# Fitting a nanobody to a barstar-domain protein

How can a binder cover greasy side chains without stranding the polar groups beside them? That is the problem posed by this site on a barstar (barnase inhibitor) domain-containing protein from Rheinheimera, where leucines, an isoleucine and tyrosines lie among glutamines, threonines and acidic residues.

Target sequence: MTDQHNNGSVLLQYIAAPSDAICLAKDGMLIKQTILASLQRHFSFPDYFGENLDAAYDLLLDIVDTLTEPTVWRFCTGSQVTTDYDALANWQQLMQDVMQYAQSKGIKLQVELFIEP

Starting nanobody (VHH): DVQLQESGGGSVQAGGSLTLSCTASGLAGLLDTLGWYRQAPGKERELIATINFFLRTTYKDSVQGRFIITRDNTGDNTKSTVTLQMNRLKPEDTAVYYCNTRNPRTGEETWGQGTRVTVSS

Predicted starting complex, target first:
Amino acid sequence: MTDQHNNGSVLLQYIAAPSDAICLAKDGMLIKQTILASLQRHFSFPDYFGENLDAAYDLLLDIVDTLTEPTVWRFCTGSQVTTDYDALANWQQLMQDVMQYAQSKGIKLQVELFIEP
Amino acid sequence: DVQLQESGGGSVQAGGSLTLSCTASGLAGLLDTLGWYRQAPGKERELIATINFFLRTTYKDSVQGRFIITRDNTGDNTKSTVTLQMNRLKPEDTAVYYCNTRNPRTGEETWGQGTRVTVSS
Repeated sequence: MTDQHNNGSVLLQYIAAPSDAICLAKDGMLIKQTILASLQRHFSFPDYFGENLDAAYDLLLDIVDTLTEPTVWRFCTGSQVTTDYDALANWQQLMQDVMQYAQSKGIKLQVELFIEP
Repeated sequence: DVQLQESGGGSVQAGGSLTLSCTASGLAGLLDTLGWYRQAPGKERELIATINFFLRTTYKDSVQGRFIITRDNTGDNTKSTVTLQMNRLKPEDTAVYYCNTRNPRTGEETWGQGTRVTVSS
């Protein structure tokens, strides 16, 4: 059964990603740089963005503060990617921290990760 | 604070099958590689199968084609269930089987208490 009462955990989906999912990989690589670039591009981080996860966290909190209704952010790994597992784990922790912040403000935010074969 | 609970061990005649199960909870994330090791009396513990986050598997040569590891990450990303289907069992497969996790960030490993498999001639 799919858990619809997310407690700050990223929901994993082993199915085809929606076309509008935020892809964490580029050029067959899922690494820190591609993750940060994807976040910056999708969420329109300012040009002074320091390209680190602490900076991304602060900016994502600002976005969460603007949310007025239940929201789902959907990401995907990309297909047949070479993966830096530390980078992906750090992205996961970032999402969990952002969801925890949203929960503390009474904002329903769910993050989904689509794992492509 | 990862918790591992194995089940499914027992006694079976050669040629038989058993299914081992391991429920992992409290994972730092779903990126941990999960696996099965075994230790026969008087021998060193050996890796027999792994399954990663992308459900890609590895097998020790001696179990390839007979053992099947699967992983279910459905739902909460801090929990996972790993199954080892063991077919065409041989007396040489007699061992204590351990479920294992490895944290990709720290390299820290967590071990279950083991479940005994005995295969008689």

Numbering runs sequentially along each chain, not by an antibody scheme, and CDR1 to CDR3 are the binder's recognition loops. All structures and outcomes here come from computed models of the complex, not from measurement. Each variant is made from, and compared with, the best design so far.

## 1. R56K

Q: What happens when R56K swaps one positive side chain for another in CDR2?

A: The change is predicted to be harmless, but brings no gain and is not kept. Binder R56 only grazes target Q80 and V81, and lysine finds no lasting partner, so there seems little to lose.

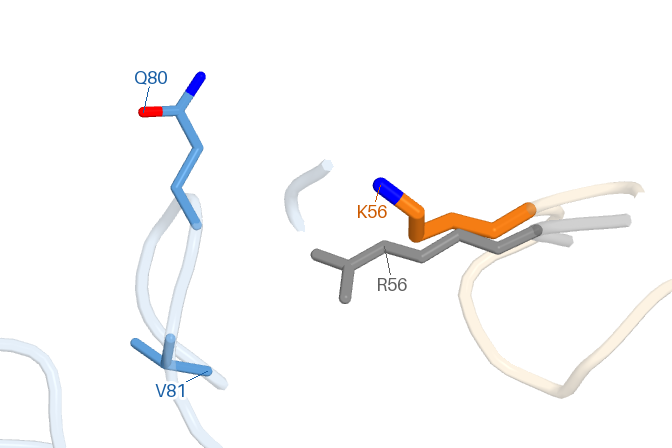
R56K beside target Q80 and V81, with the old side chain gray, the new one orange and target residues blue. The close-ups each come from a single predicted structure, whose polar contacts are dashed; some don't hold up in repeat predictions, and the text doesn't count them.

## 2. N52S and R56K

Q: What if N52S, also in CDR2, accompanies R56K?

A: The pair underperforms in silico. Binder N52 only brushes target Y85, and the variant cannot be placed reliably. Since R56K alone is tolerated, suspicion falls on the serine, though the contacts do not explain why.

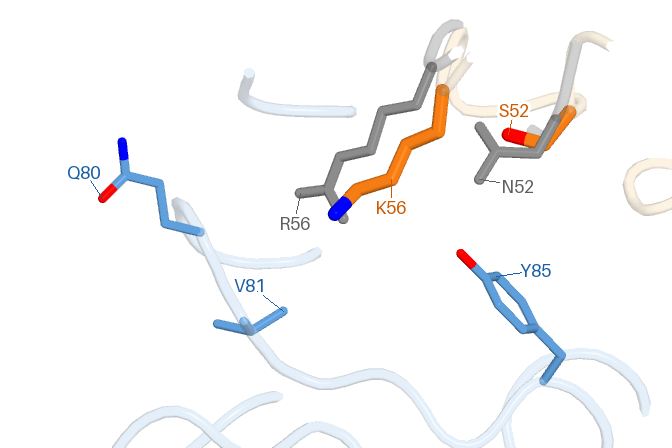
N52S and R56K with target Q80, V81 and Y85.

## 3. R56S

Q: Does removing the positive charge with R56S matter?

A: By the score it is about even, and the starting design stays. Serine gives up arginine's faint contact with target Q80 and V81, while binder L30 gains a backbone hydrogen bond to target Q92. The charge appears dispensable here.

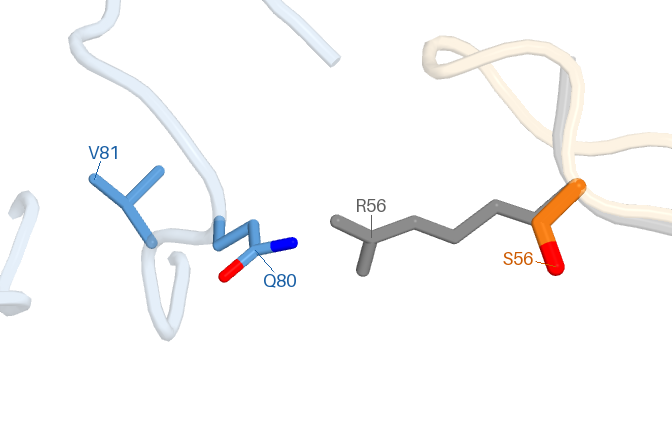
R56S near target Q80 and V81.

## 4. L55S and R56Y

Q: How does CDR2 respond to L55S with R56Y?

A: This variant is far inferior by the score and has no dependable pose. Binder L55 normally rests against target Y14. Small, polar serine probably covers that ring poorly, although the bulky new tyrosine may share the blame.

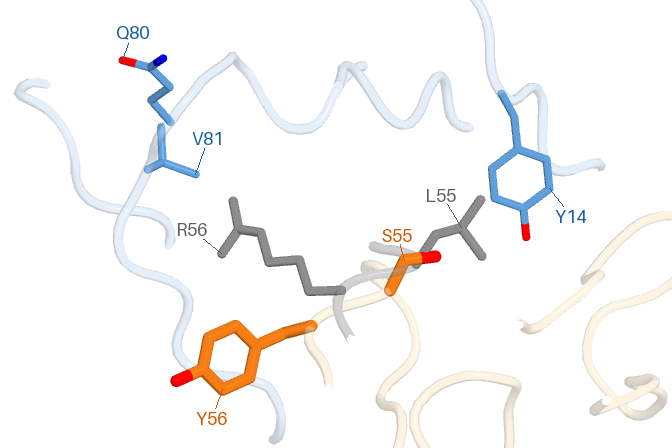
L55S and R56Y with target Y14, Q80 and V81.

## 5. F54I and R105Y

Q: What comes of pairing F54I in CDR2 with R105Y in CDR3?

A: Together they are predicted to be harmful, and the pose becomes uncertain. Binder F54 sits among target T77, V81, T83, Y85 and I115, whereas binder R105 merely skims target D86 and A89. Losing the broad phenyl ring is the likelier cause, but it is not isolated.

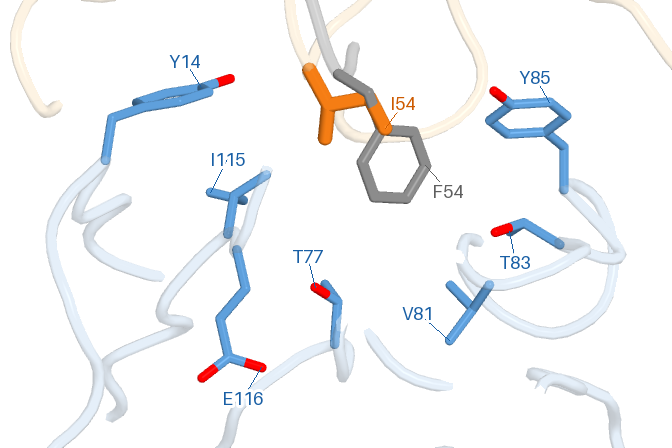
F54I, laid onto the earlier design's pose, with target Y14, T77, V81, T83, Y85 and I115.

## 6. F53I and L55F

Q: Can F53I and L55F move an aromatic ring along CDR2?

A: The result underperforms in silico, with no trustworthy placement. Binder F53 lies against target L12, L88, L113 and I115 and makes a backbone hydrogen bond to target Y14. Isoleucine may fill this hydrophobic patch less well, and a ring replacing binder L55, beside target Y14, brings no rescue.

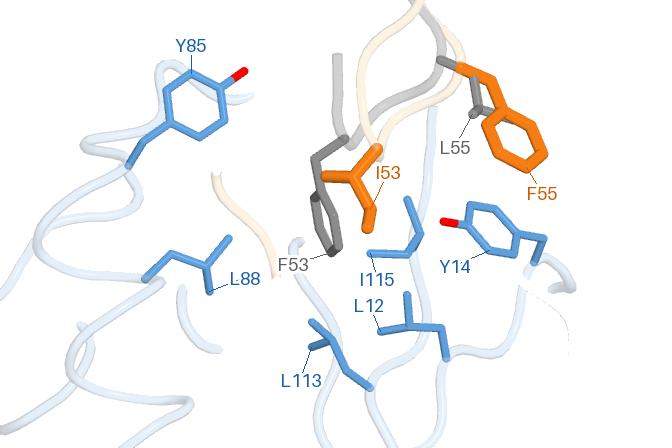
F53I and L55F with target L12, Y14, L88, L113 and I115.

## 7. G29I and F54L

Q: How about G29I in CDR1 alongside F54L?

A: The combination is inferior by the score, and its geometry is unresolved. Binder G29 hardly reaches target Q92. Leucine keeps binder position 54 greasy but may lack the shape to span target T77 to I115; the bulk added to CDR1 could also matter.

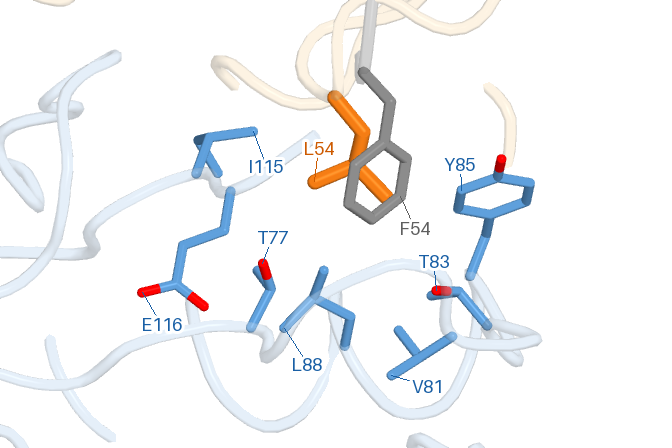
F54L among target T77, V81, T83, Y85 and I115.

## 8. L31M and R105L

Q: What do L31M in CDR1 and R105L in CDR3 do?

A: They are predicted to be harmful, leaving no convincing pose. Binder L31 leans on the target helix at L88 and A89, where flexible methionine might sit less firmly. Alternatively, the new leucine may be poor company for acidic target D86.

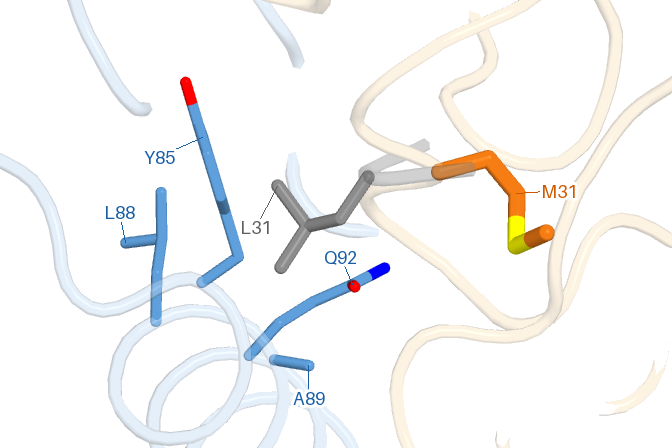
L31M beside target Y85, L88, A89 and Q92.

## 9. F53M and R56W

Q: How does the binder fare with F53M and R56W?

A: It underperforms in silico and cannot be positioned with confidence. Methionine removes the ring that meets target L12, L88, L113 and I115, while tryptophan adds bulk near target Q80 and V81. Either could be responsible.

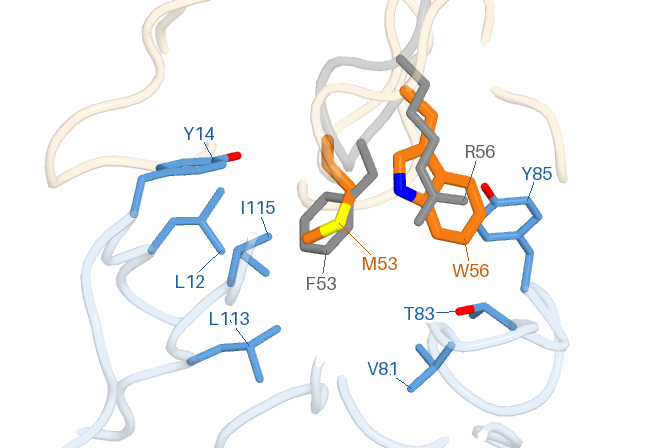
F53M and R56W with target L12, Y14, V81, Y85, L113 and I115.

## 10. R105S

Q: What follows from shortening a CDR3 side chain with R105S?

A: The change is predicted to be helpful and is carried forward. Where arginine only skims target D86 and A89, serine forms a hydrogen bond to D86. A short hydroxyl group apparently meets this carboxylate better than a long, mobile side chain does, despite arginine's opposite charge.

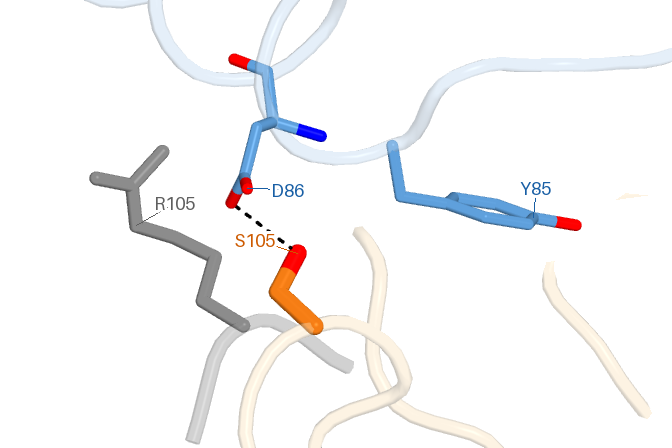
R105S with target Y85 and D86, the old binder laid onto the new pose.

## 11. G29V and N52D

Q: With serine in place, what do G29V in CDR1 and N52D in CDR2 bring?

A: The pair is superior by the score, and both join the best design so far. Neither new residue holds a steady target contact, and binder N52's light touch on target Y85 disappears. Elsewhere, binder framework residue N77 settles against target S9, while binder F53 leaves target L12. These contacts do not clearly explain the gain; altered loop shape is one possibility.

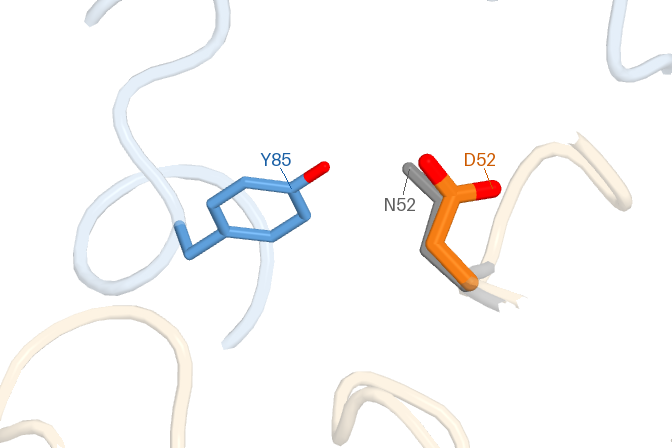
N52D near target Y85.

## 12. F53M

Q: What does F53M do by itself?

A: It underperforms in silico. Methionine keeps the backbone hydrogen bond to target Y14 and still meets target L88, but trades target I115 for Y85. Binder N77 also loses target S9. This single change suggests that the ring's fit toward the target strand matters beyond mere greasiness.

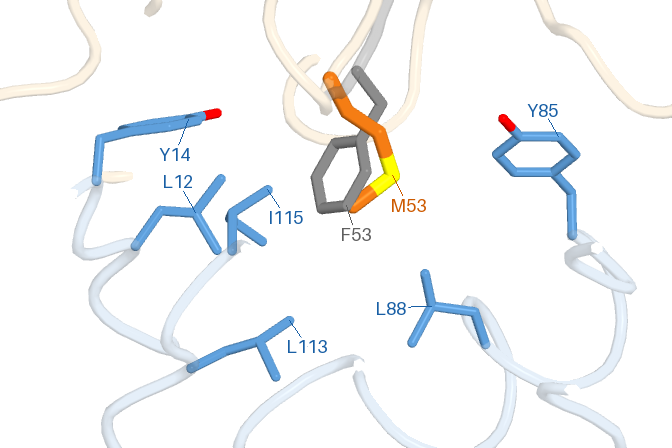
F53M with target L12, Y14, Y85, L88, L113 and I115.

## 13. F53Y and L55T

Q: What if F53Y and L55T each bring a hydroxyl into CDR2?

A: They are predicted to be very harmful, and no reliable pose emerges. Tyrosine may bury a polar group against target L88 and I115, while threonine offers target Y14 less hydrocarbon than leucine does. Their effects cannot be separated.

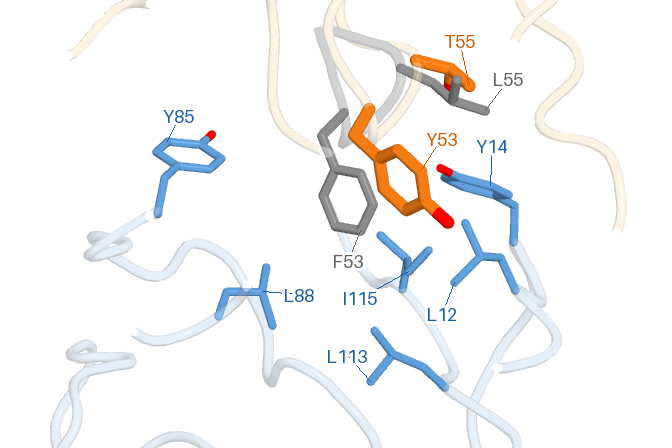
F53Y and L55T, laid onto the earlier design's pose, with target L12, Y14, L88 and I115.

## 14. L31S

Q: How does CDR1 take the small, polar substitution L31S?

A: The variant is far inferior by the score. Serine touches target Y85 but abandons leucine's partners, target L88 and A89. Binder L30 gains target Q92 and binder F53 regains target L12, while binder N77 loses target S9. Uncovering the helix's nonpolar face probably outweighs those gains.

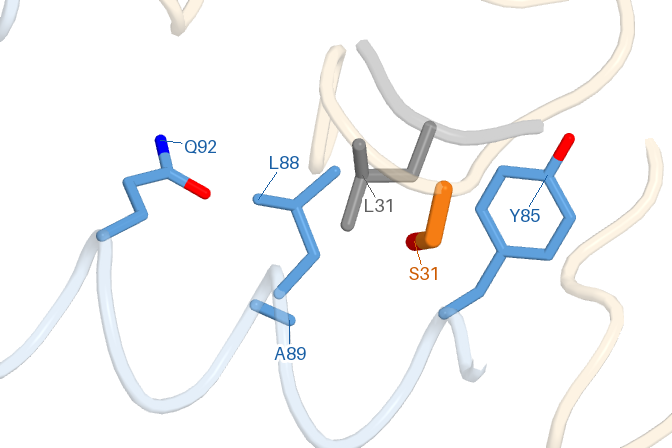
L31S beside target Y85, L88, A89 and Q92.

## 15. F54W and L55F

Q: What happens when F54W and L55F enlarge neighboring CDR2 side chains?

A: The pair underperforms badly in silico. Tryptophan retains target T83, Y85 and I115 but loses T77 and V81. The new phenylalanine still lies on target Y14, though binder N73 no longer does. The larger rings may simply fit less closely, with neither singled out.

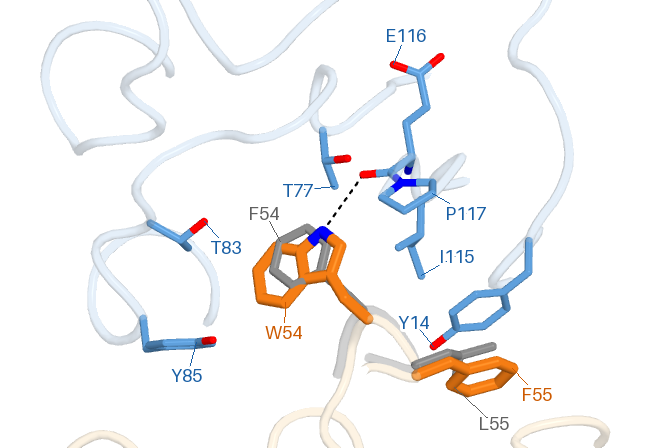
F54W and L55F with target Y14, T77, T83, Y85 and I115.

## 16. L30D and L31V

Q: What results from replacing adjacent CDR1 leucines through L30D and L31V?

A: This variant outperforms the best design so far in silico, and both changes are kept. Binder L30 only grazes target L12 and Q92, whereas D30 makes a backbone hydrogen bond to Q92. Binder V31 preserves contact with target L88 and A89 and adds Y85.

Nearby, binder A28 gains a backbone hydrogen bond to target Q96, and binder V29 meets target A89 and Q92, although binder N77 leaves target S9. The loop seems to lie closer along the helix, an effect that belongs to the pair.

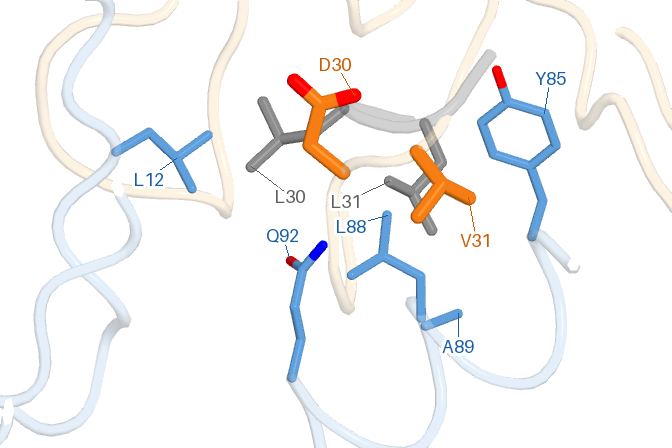
L30D and L31V with target L12, Y85, L88, A89 and Q92.

## 17. D30E and F54Y

Q: How do the conservative changes D30E in CDR1 and F54Y in CDR2 compare?

A: They are predicted to be strongly harmful, and the placement is uncertain. Glutamate might disturb the loop's backbone hydrogen bond to target Q92, or tyrosine's hydroxyl might fit poorly among target T77, V81, T83, Y85 and I115. Neither is kept.

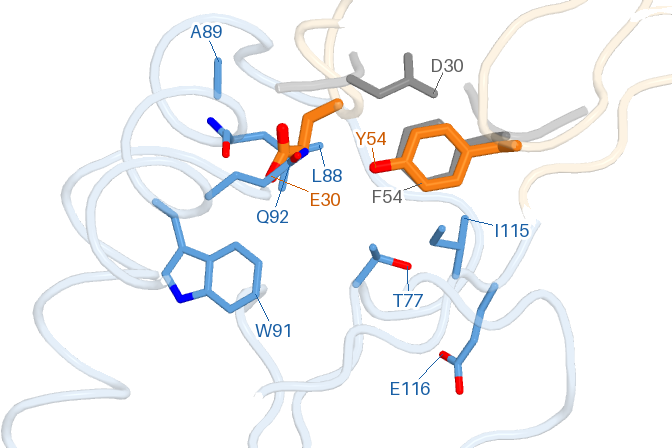
D30E and F54Y, laid onto the earlier design's pose, with target T77, L88, A89, Q92 and I115.

## What this target wants

The overall best is variant 16, carrying G29V, L30D, L31V, N52D and R105S. It is far superior to the start by the score, and its interface is predicted with confidence.

Final sequence: DVQLQESGGGSVQAGGSLTLSCTASGLAVDVDTLGWYRQAPGKERELIATIDFFLRTTYKDSVQGRFIITRDNTGDNTKSTVTLQMNRLKPEDTAVYYCNTRNPSTGEETWGQGTRVTVSS

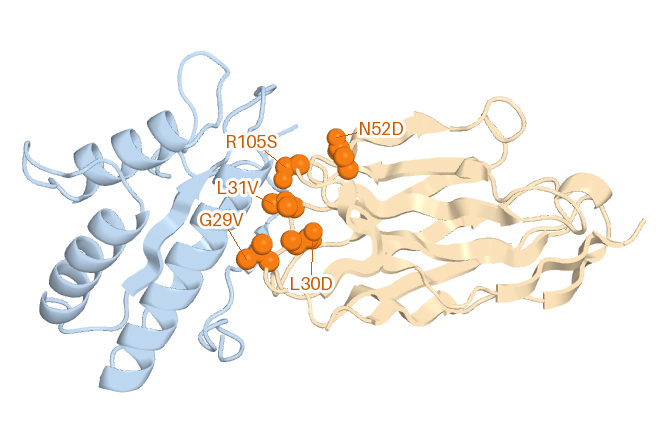
The whole final complex, with the target pale blue, the binder pale orange and side chains that differ from the start as orange spheres.

The predictions favor a hydrophobic center in CDR2. Binder F53 covers target L12, L88 and I115 and makes a backbone hydrogen bond to target Y14. Binder F54 spans target T77, V81, T83, Y85 and I115, and binder L55 rests on target Y14. Every variant altering these residues fares worse, though only F53 is tested alone.

Along the target helix, the models favor compact nonpolar side chains at binder positions 29 and 31, with backbone hydrogen bonds from binder A28 and D30 to target Q96 and Q92. In CDR3, binder P104 lies on target Y85, and a small hydrogen-bond donor suits position 105. Binder R56 ends up hydrogen-bonded to target Y85, although lysine and serine are tolerated there in the starting design.

The framework contributes too, though no variant tests it. Binder N73 hydrogen-bonds to target Y14, binder G75 and N77 pair their backbones with target L12 and V10, and binder N77 also hydrogen-bonds to target Q92 and Q96.

The predictions thus argue against serine at binder position 31, and against shrinking, enlarging or adding hydroxyls to the CDR2 center. They favor keeping its phenylalanines and leucine while fitting small side chains and hydrogen bonds around them.